# Tuning a minibinder against a DUF3300 domain-containing protein

The target is a DUF3300 domain-containing protein from Streptosporangiaceae.

Target sequence: MTVIRIVSVRTGDEVSRAELGENGAVTYSGGESAVAAVRSWLRDHPGRDEADAVRALATEGWSNGYLMIQLDQGSS

Starting binder: SELLKKEILKFLNEIEGSLQEAVEALAQGDEKRAEEIAENAVSPPYIPLFMFAAKQMAKKGAKTPKEAMNALNENEMDEAIFLYLVAQDMAQ

Modelled complex:
């Protein structure tokens, strides 16, 4: 299970998240920013799906000075 | 920045009528209709910003985009700016 948290750079607070379940389904919670991040990634990668986007964002990270991605994986 | 807040407000003011219609739909619990309004009001990259703005107007009881923007807390403002910048990047 892969979870990406979209957090405010200024406050450190989570504003939204996307969760990739083991069944391949992506679910969103919180504000609209996790959706926007996934849609932005998909626009740059035609033919890929939401599961691919969540995996890629979790690996690559992302920040624009206002929001950033934090990986929220359990320890192993 | 203040310049980005001003740009966002200008954008939202141009679609104020559609935003107000979406707010009415959200008040009825009809998020699907609000999304359809968004799809007809803005190009696809801006749909998340539209939905964010409509939900904030509904949540805060704001009748105009200006009232909503003035009522945003720091997290909400950061999210609005993010959504706008992502949409601009996608529209390139």
């Amino acid at each position: 299970m892969t979870v990406i948290r979209i957090v405010s750079v200024r406050t450190g607070d989570e504003v939204s998240r996307a969760e990739l379940g083991e069944n391949g389904a992506v679910t969103y919670s919180g504000g609209e920013s996790a959706v926007a991040a996934v849609r932005s990634w998909l626009r740059d990668h035609p033919g890929r799906d939401e599961a691919d986007a969540v995996r890629a964002l979790a690996t690559e990270g992302w920040s624009n000075g206002y929001l950033m991605i934090q990986l929220d994986q359990g320890s192993s | 920045s203040e310049l980005l807040k001003k740009e966002i407000l200008k954008f939202l003011n141009e679609i104020e009528g559609s935003l107000q219609e979406a707010v009415e739909a959200l008040a009825q619990g009809d998020e699907k209709r609000a999304e359809e309004i968004a799809e007809n009001a803005v190009s696809p990259p801006y749909i998340p910003l539209f939905m964010f703005a409509a939900k904030q107007m509904a949540k805060k009881g704001a009748k105009t985009p200006k009232e909503a923007m003035n009522a945003l807390n720091e997290n909400e403002m950061d999210e609005a700016i993010f959504l706008y910048l992502v949409a601009q990047d996608m529209a390139q």

Every structure and binding outcome described here comes from computation, and none has been measured.

## The arginine contacts and the loop around target D13

The first mutant, D78W/M90Y, scores far below the starting binder. Originally, binder D78 forms a hydrogen bond with target S8 and a salt bridge with target R10, while binder M90 rests against target R39, S40 and R43. The mutant cannot be placed reliably on the target, so how either bulky aromatic ring would sit is unknown.

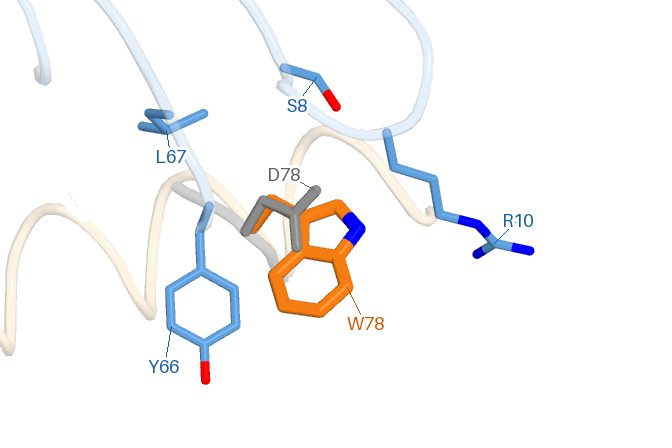
D78W near target S8, R10, Y66 and L67, with the old side chain in gray, the new one in orange and target residues in blue. Here and below, any dashes link polar atoms that lie close in one sampled model; the description keeps to bonds found in a majority of the models.

P44D/M51K is predicted to strengthen binding. Binder P44 has no lasting contact, whereas D44 engages target R39 through a salt bridge and a backbone hydrogen bond. Binder K51 also meets target E32, which methionine only grazed. Both replacements put an opposite charge beside a target residue, so either could contribute. This mutant becomes the parent sequence, the best design so far and the base for further replacements.

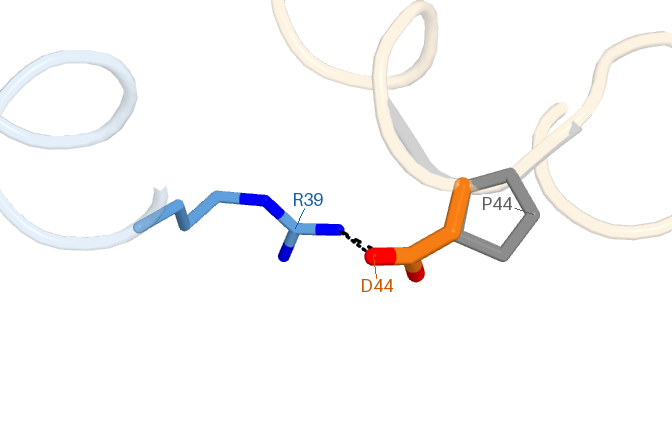
P44D beside target R39.

I47W/M90L is a poorer predicted binder than the parent sequence. At binder position 47, tryptophan merely brushes target R39, as isoleucine did. Binder L90 stays against target S40 and R43, but lacks methionine's contact with R39 and its backbone hydrogen bond to R43. Branched leucine may fit this surface less well, though the tryptophan could share the blame.

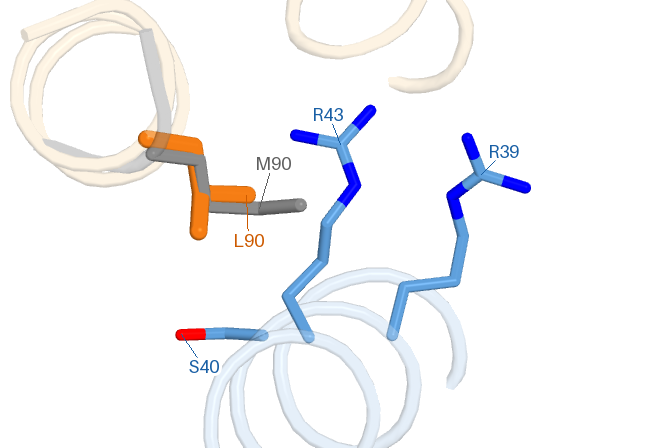
M90L with target R39, S40 and R43.

On its own, N75D is predicted to destabilize the complex. Binder N75 hydrogen-bonds to target T11 and D13 and touches V15. Aspartate keeps the bond to T11 but loses the bond to D13 and the V15 contact. The likely problem is that a neutral hydrogen bond donor has become a negative charge next to the target's acidic D13.

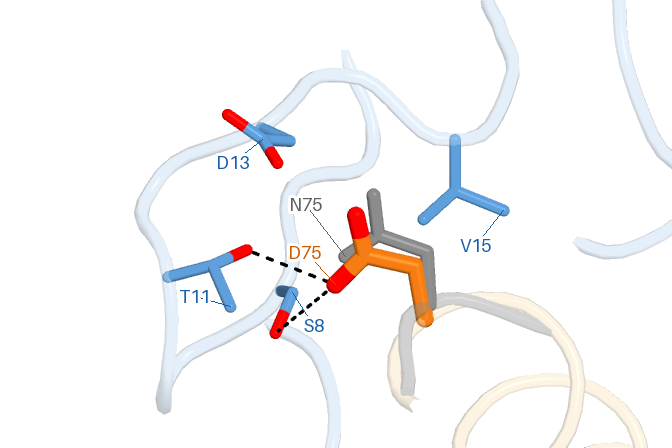
N75D among target S8, T11, D13 and V15.

The S1A/A91I mutant scores below the parent sequence. Binder residue 1 skims target Y66 before and after, and I91 loses alanine's faint contact with target R43. Elsewhere, binder F82 comes away from target N64. These small shifts offer no clear explanation.

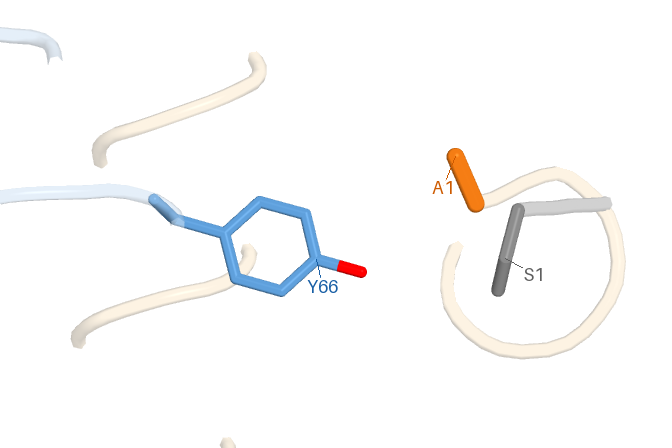
S1A near target Y66.

## Target R10 and the helix from E32 to R43

P48I is predicted to weaken binding. Binder P48 sits against target A36 and R39, and isoleucine extends that patch to E32 and V35. However, binder F82 trades target N64 for A37, and binder L83 loses target S33. The larger side chain may change how the binder is seated, so added local contact need not help overall.

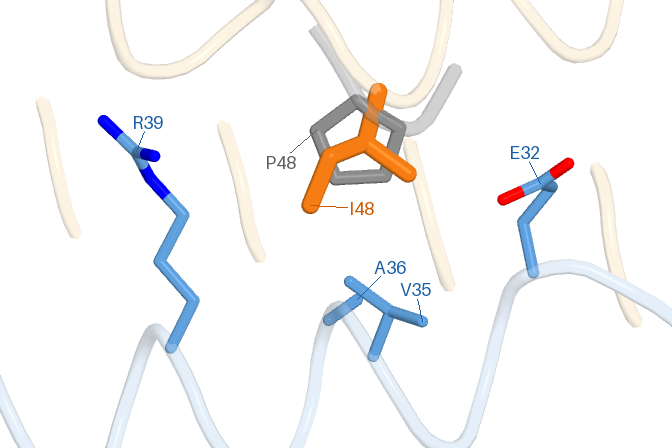
P48I against target E32, V35, A36 and R39.

K51A/E74D scores about level with the parent sequence and is not carried forward. Binder A51 still touches target E32. Binder D74 keeps glutamate's contact with target R10 and adds a salt bridge and a backbone hydrogen bond. Either these bonds bring little net benefit or the two replacements offset each other.

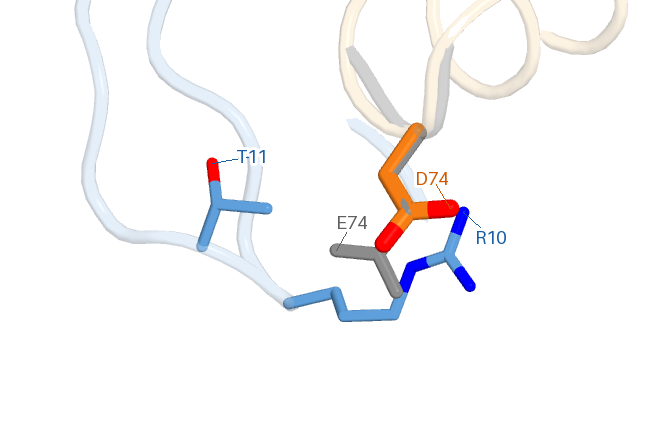
E74D beside target R10 and T11.

With M90E, predicted binding is essentially unchanged, and methionine stays. Binder E90 hydrogen-bonds to target S40 and lies against S40 and R43, giving up the R39 contact and the backbone bond to R43. Meanwhile, binder D44 gains a salt bridge with target R43. The gains and losses plausibly balance.

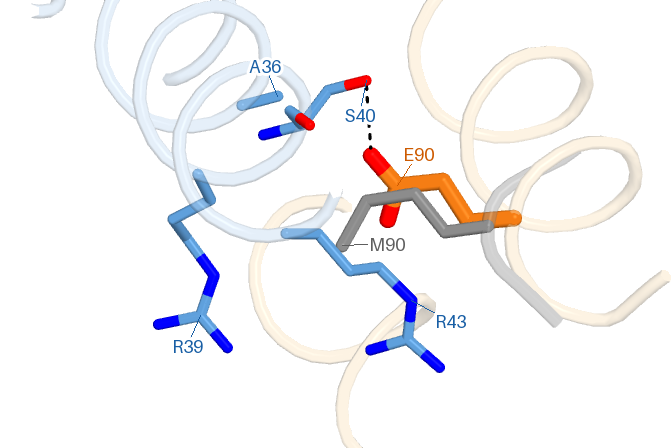
M90E with target A36, R39, S40 and R43.

Combining that replacement with another, L83V/M90E, gives a poorer predicted binder. Binder V83 touches target E32 and S33 just as leucine does, and binder E90 again contacts target S40 and R43, now bonding to the S40 backbone. Since M90E alone is neutral, suspicion falls on valine, which may be too short to fill leucine's space.

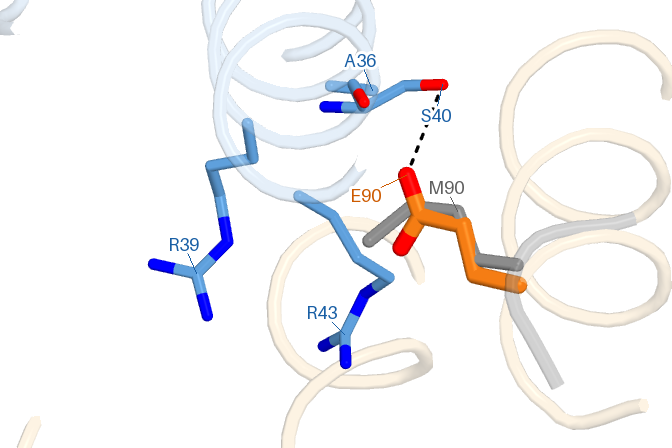
M90E in the L83V/M90E mutant, near target A36, R39, S40 and R43.

## The patch around target W62, N64 and L67

K66A/F82S scores far above the parent sequence and takes its place. Binder position 66 has no persistent target contact in either form. Binder F82 lies against target S33, W62, N64 and L67, while serine keeps L67 and forms side-chain and backbone hydrogen bonds with N64. Binder D78 also settles against target R10, and binder V86 against target A36. Removing the ring may let the helix sit closer, although this pair alone cannot separate the two replacements.

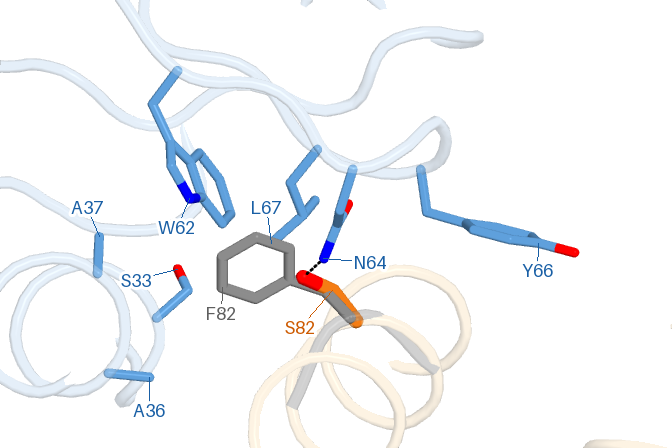
F82S among target residues including S33, W62, N64 and L67.

E74D/S82F is predicted to destabilize the complex severely. Binder D74 again adds its bonds to target R10. The restored F82 regains target S33 and W62 but forfeits the hydrogen bonds to N64, and binder V86 leaves target A36. Because binder A66 is still present and E74D was tolerated in an earlier pair, position 82 is the probable source of both large swings.

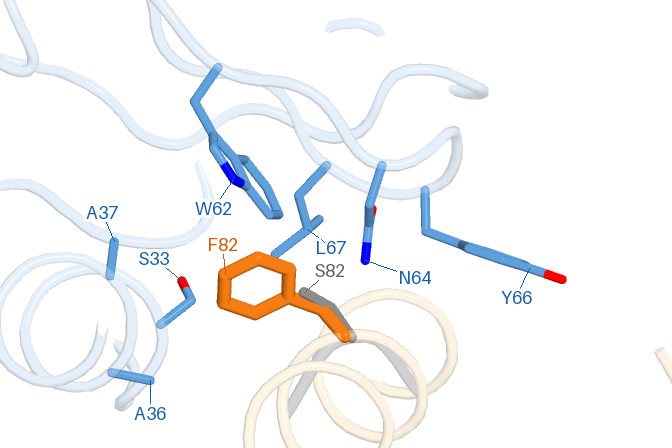
S82F with nearby target residues including S33, W62, N64 and L67.

S82T is a better predicted binder and becomes the new parent sequence. Binder T82 retains a hydrogen bond to target N64 and the contact with L67, and also reaches W62. Its extra methyl group seems to supply nonpolar contact without phenylalanine's bulk. The gain comes despite losing the backbone bond to N64, binder V86's contact with target W62, and binder D89's bonds to target R43.

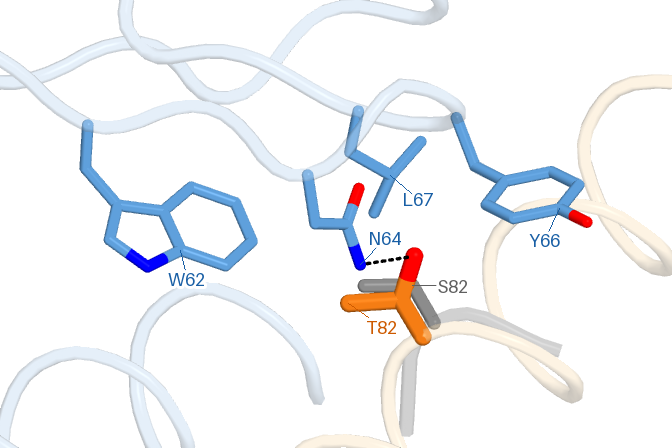
S82T beside target W62, N64, Y66 and L67.

## Packing around target E32

The pair E74D/L83I is predicted to weaken binding. Binder D74 adds a salt bridge to target R10, while I83 keeps leucine's partners, target E32 and S33, so the contacts do not explain the decline. Isoleucine, like valine, branches close to the backbone and may suit this helical position less well, but neither is tested alone.

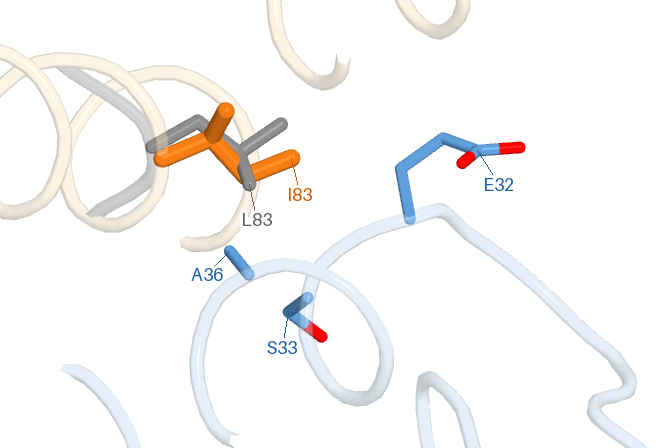
L83I near target E32, S33 and A36.

P48R scores below the parent sequence. The arginine forms a salt bridge with target E32 and touches V35 and A36, but it also brings positive charge close to target R39, where proline made a neutral contact. Binder D44 loses its backbone hydrogen bond to that same R39. As with isoleucine, a larger residue here appears to disturb other contacts.

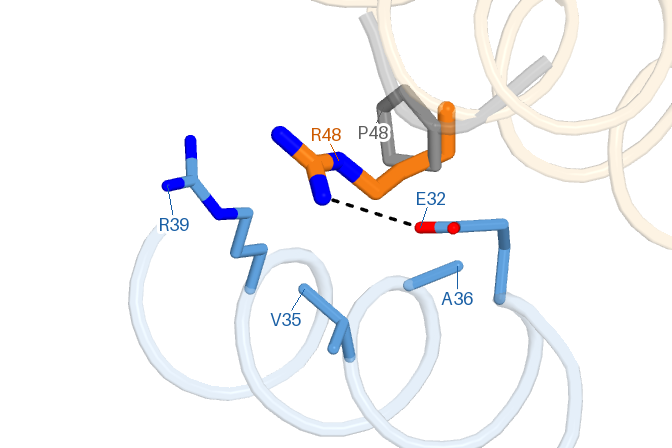
P48R among target E32, V35, A36 and R39.

## Between target R10 and Y66

D78Y/M90Y is predicted to destabilize the complex. Binder Y78 leans on target Y66 in place of aspartate's bonds to S8 and R10, and binder Y90 keeps only a packing contact with target R43. Binder N75 also loses its hydrogen bond to target T11. New contacts from binder E74 to target R10 and binder E79 to target L67 apparently fail to compensate.

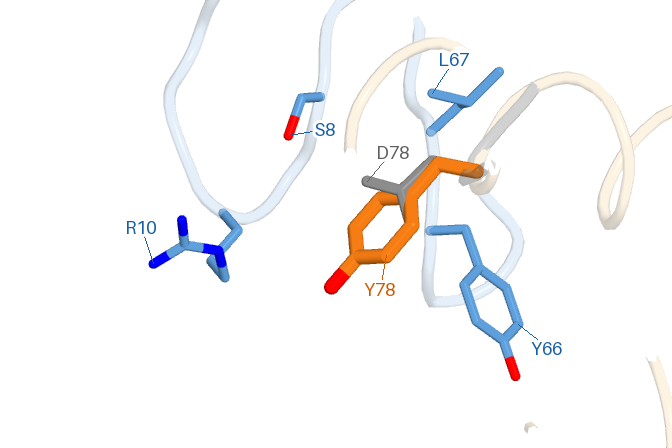
D78Y with target S8, R10, Y66 and L67.

The single replacement D78M scores about the same as the parent sequence, which keeps its aspartate. Methionine likewise exchanges target S8 and R10 for Y66, but its neighbors step in: binder E74 forms a salt bridge with R10, and binder N75 hydrogen-bonds to S8. Aspartate thus looks dispensable, suggesting that the aromatic mutants suffer from bulk at position 78, from M90Y, or from both.

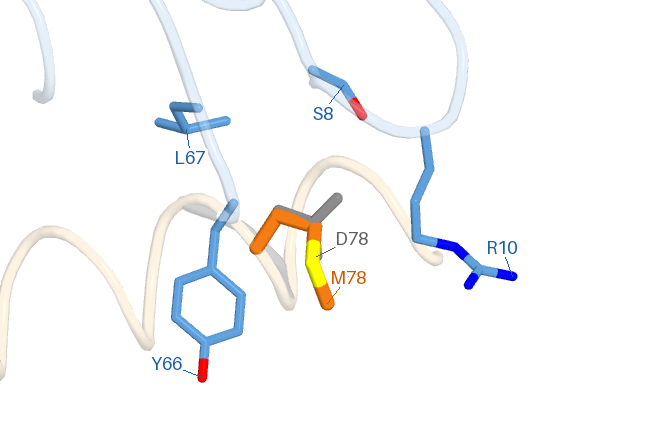
D78M near target S8, R10, Y66 and L67.

## Along the binder's third helix

Reversing an earlier replacement with K51M leaves predicted binding about where it was, so lysine remains. In this parent sequence, binder K51 only grazes target E32, and methionine makes fuller contact. The indifference to lysine's charge points to P44D as the likely reason for the P44D/M51K gain.

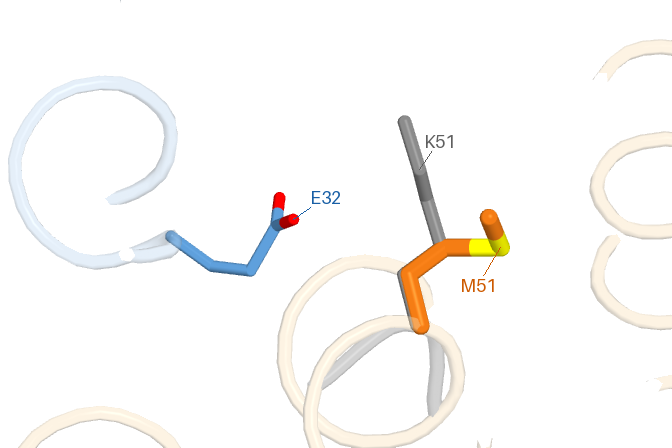
K51M beside target E32.

K51I is neither a better nor a poorer predicted binder, and it is not adopted. Isoleucine lies more fully against target E32 than lysine does, and binder D89 recovers its salt bridge and backbone hydrogen bond with target R43. Position 51 seems to accept quite different side chains.

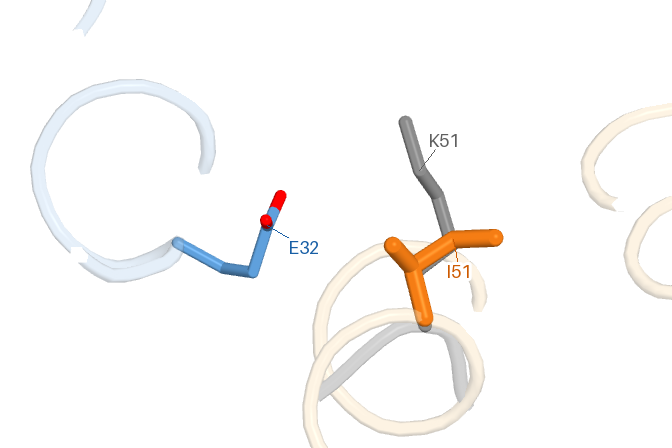
K51I next to target E32.

Q56K has no appreciable effect on the predicted stability of the complex, and the parent sequence stands. Neither glutamine nor lysine holds a contact with the target, which fits the result. Binder E79 picks up target L67 with no evident benefit.

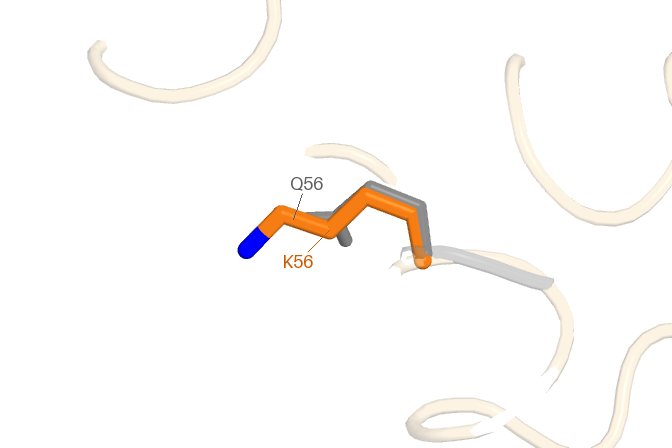
Q56K, with no target residue close enough to draw.

## What this target wants from a binder

The best design carries P44D/M51K/K66A/F82T. It scores far above the starting binder, and its interface is predicted with confidence.

Final binder: SELLKKEILKFLNEIEGSLQEAVEALAQGDEKRAEEIAENAVSDPYIPLFKFAAKQMAKKGAKTPAEAMNALNENEMDEAITLYLVAQDMAQ

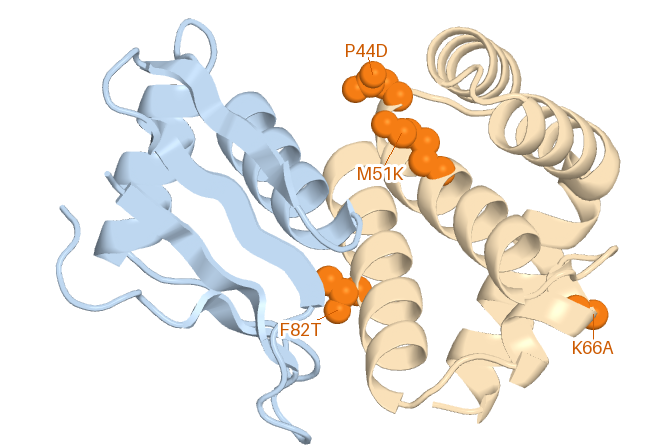
The final complex, with the target in pale blue, the binder in pale orange and side chains that differ from the start as orange spheres.

The predictions most clearly favor a small hydroxyl-bearing side chain at binder position 82. Threonine does best of those tried, bonding to target N64 while touching W62 and L67. They also appear to favor aspartate at binder position 44, opposite target R39. Compact proline is preferred at binder position 48, and neutral asparagine at 75, where it bonds to target T11 and D13.

The binder's fifth helix carries most of the modelled interface. Its E79 hydrogen-bonds to target E32 and S33, its I81 and L85 cover target Y66, and its V86 meets target A36. From the third helix, binder F52 and K55 engage target E32. These residues were never varied, so their value is inferred from structure alone. Paired replacements suggest keeping leucine at binder position 83 and a long, flexible side chain such as methionine or glutamate at 90. Position 78 accepts aspartate or methionine, and 51 and 56 tolerate the replacements tried.

The predictions argue against phenylalanine at binder position 82, larger residues at 48 and a negative charge at 75. Less certainly, they disfavor valine or isoleucine at 83, and aromatic rings at 78 and 90 fare badly when introduced together. An added salt bridge is not enough to ensure a better predicted binder, so each replacement is best judged together with what happens to its neighbors.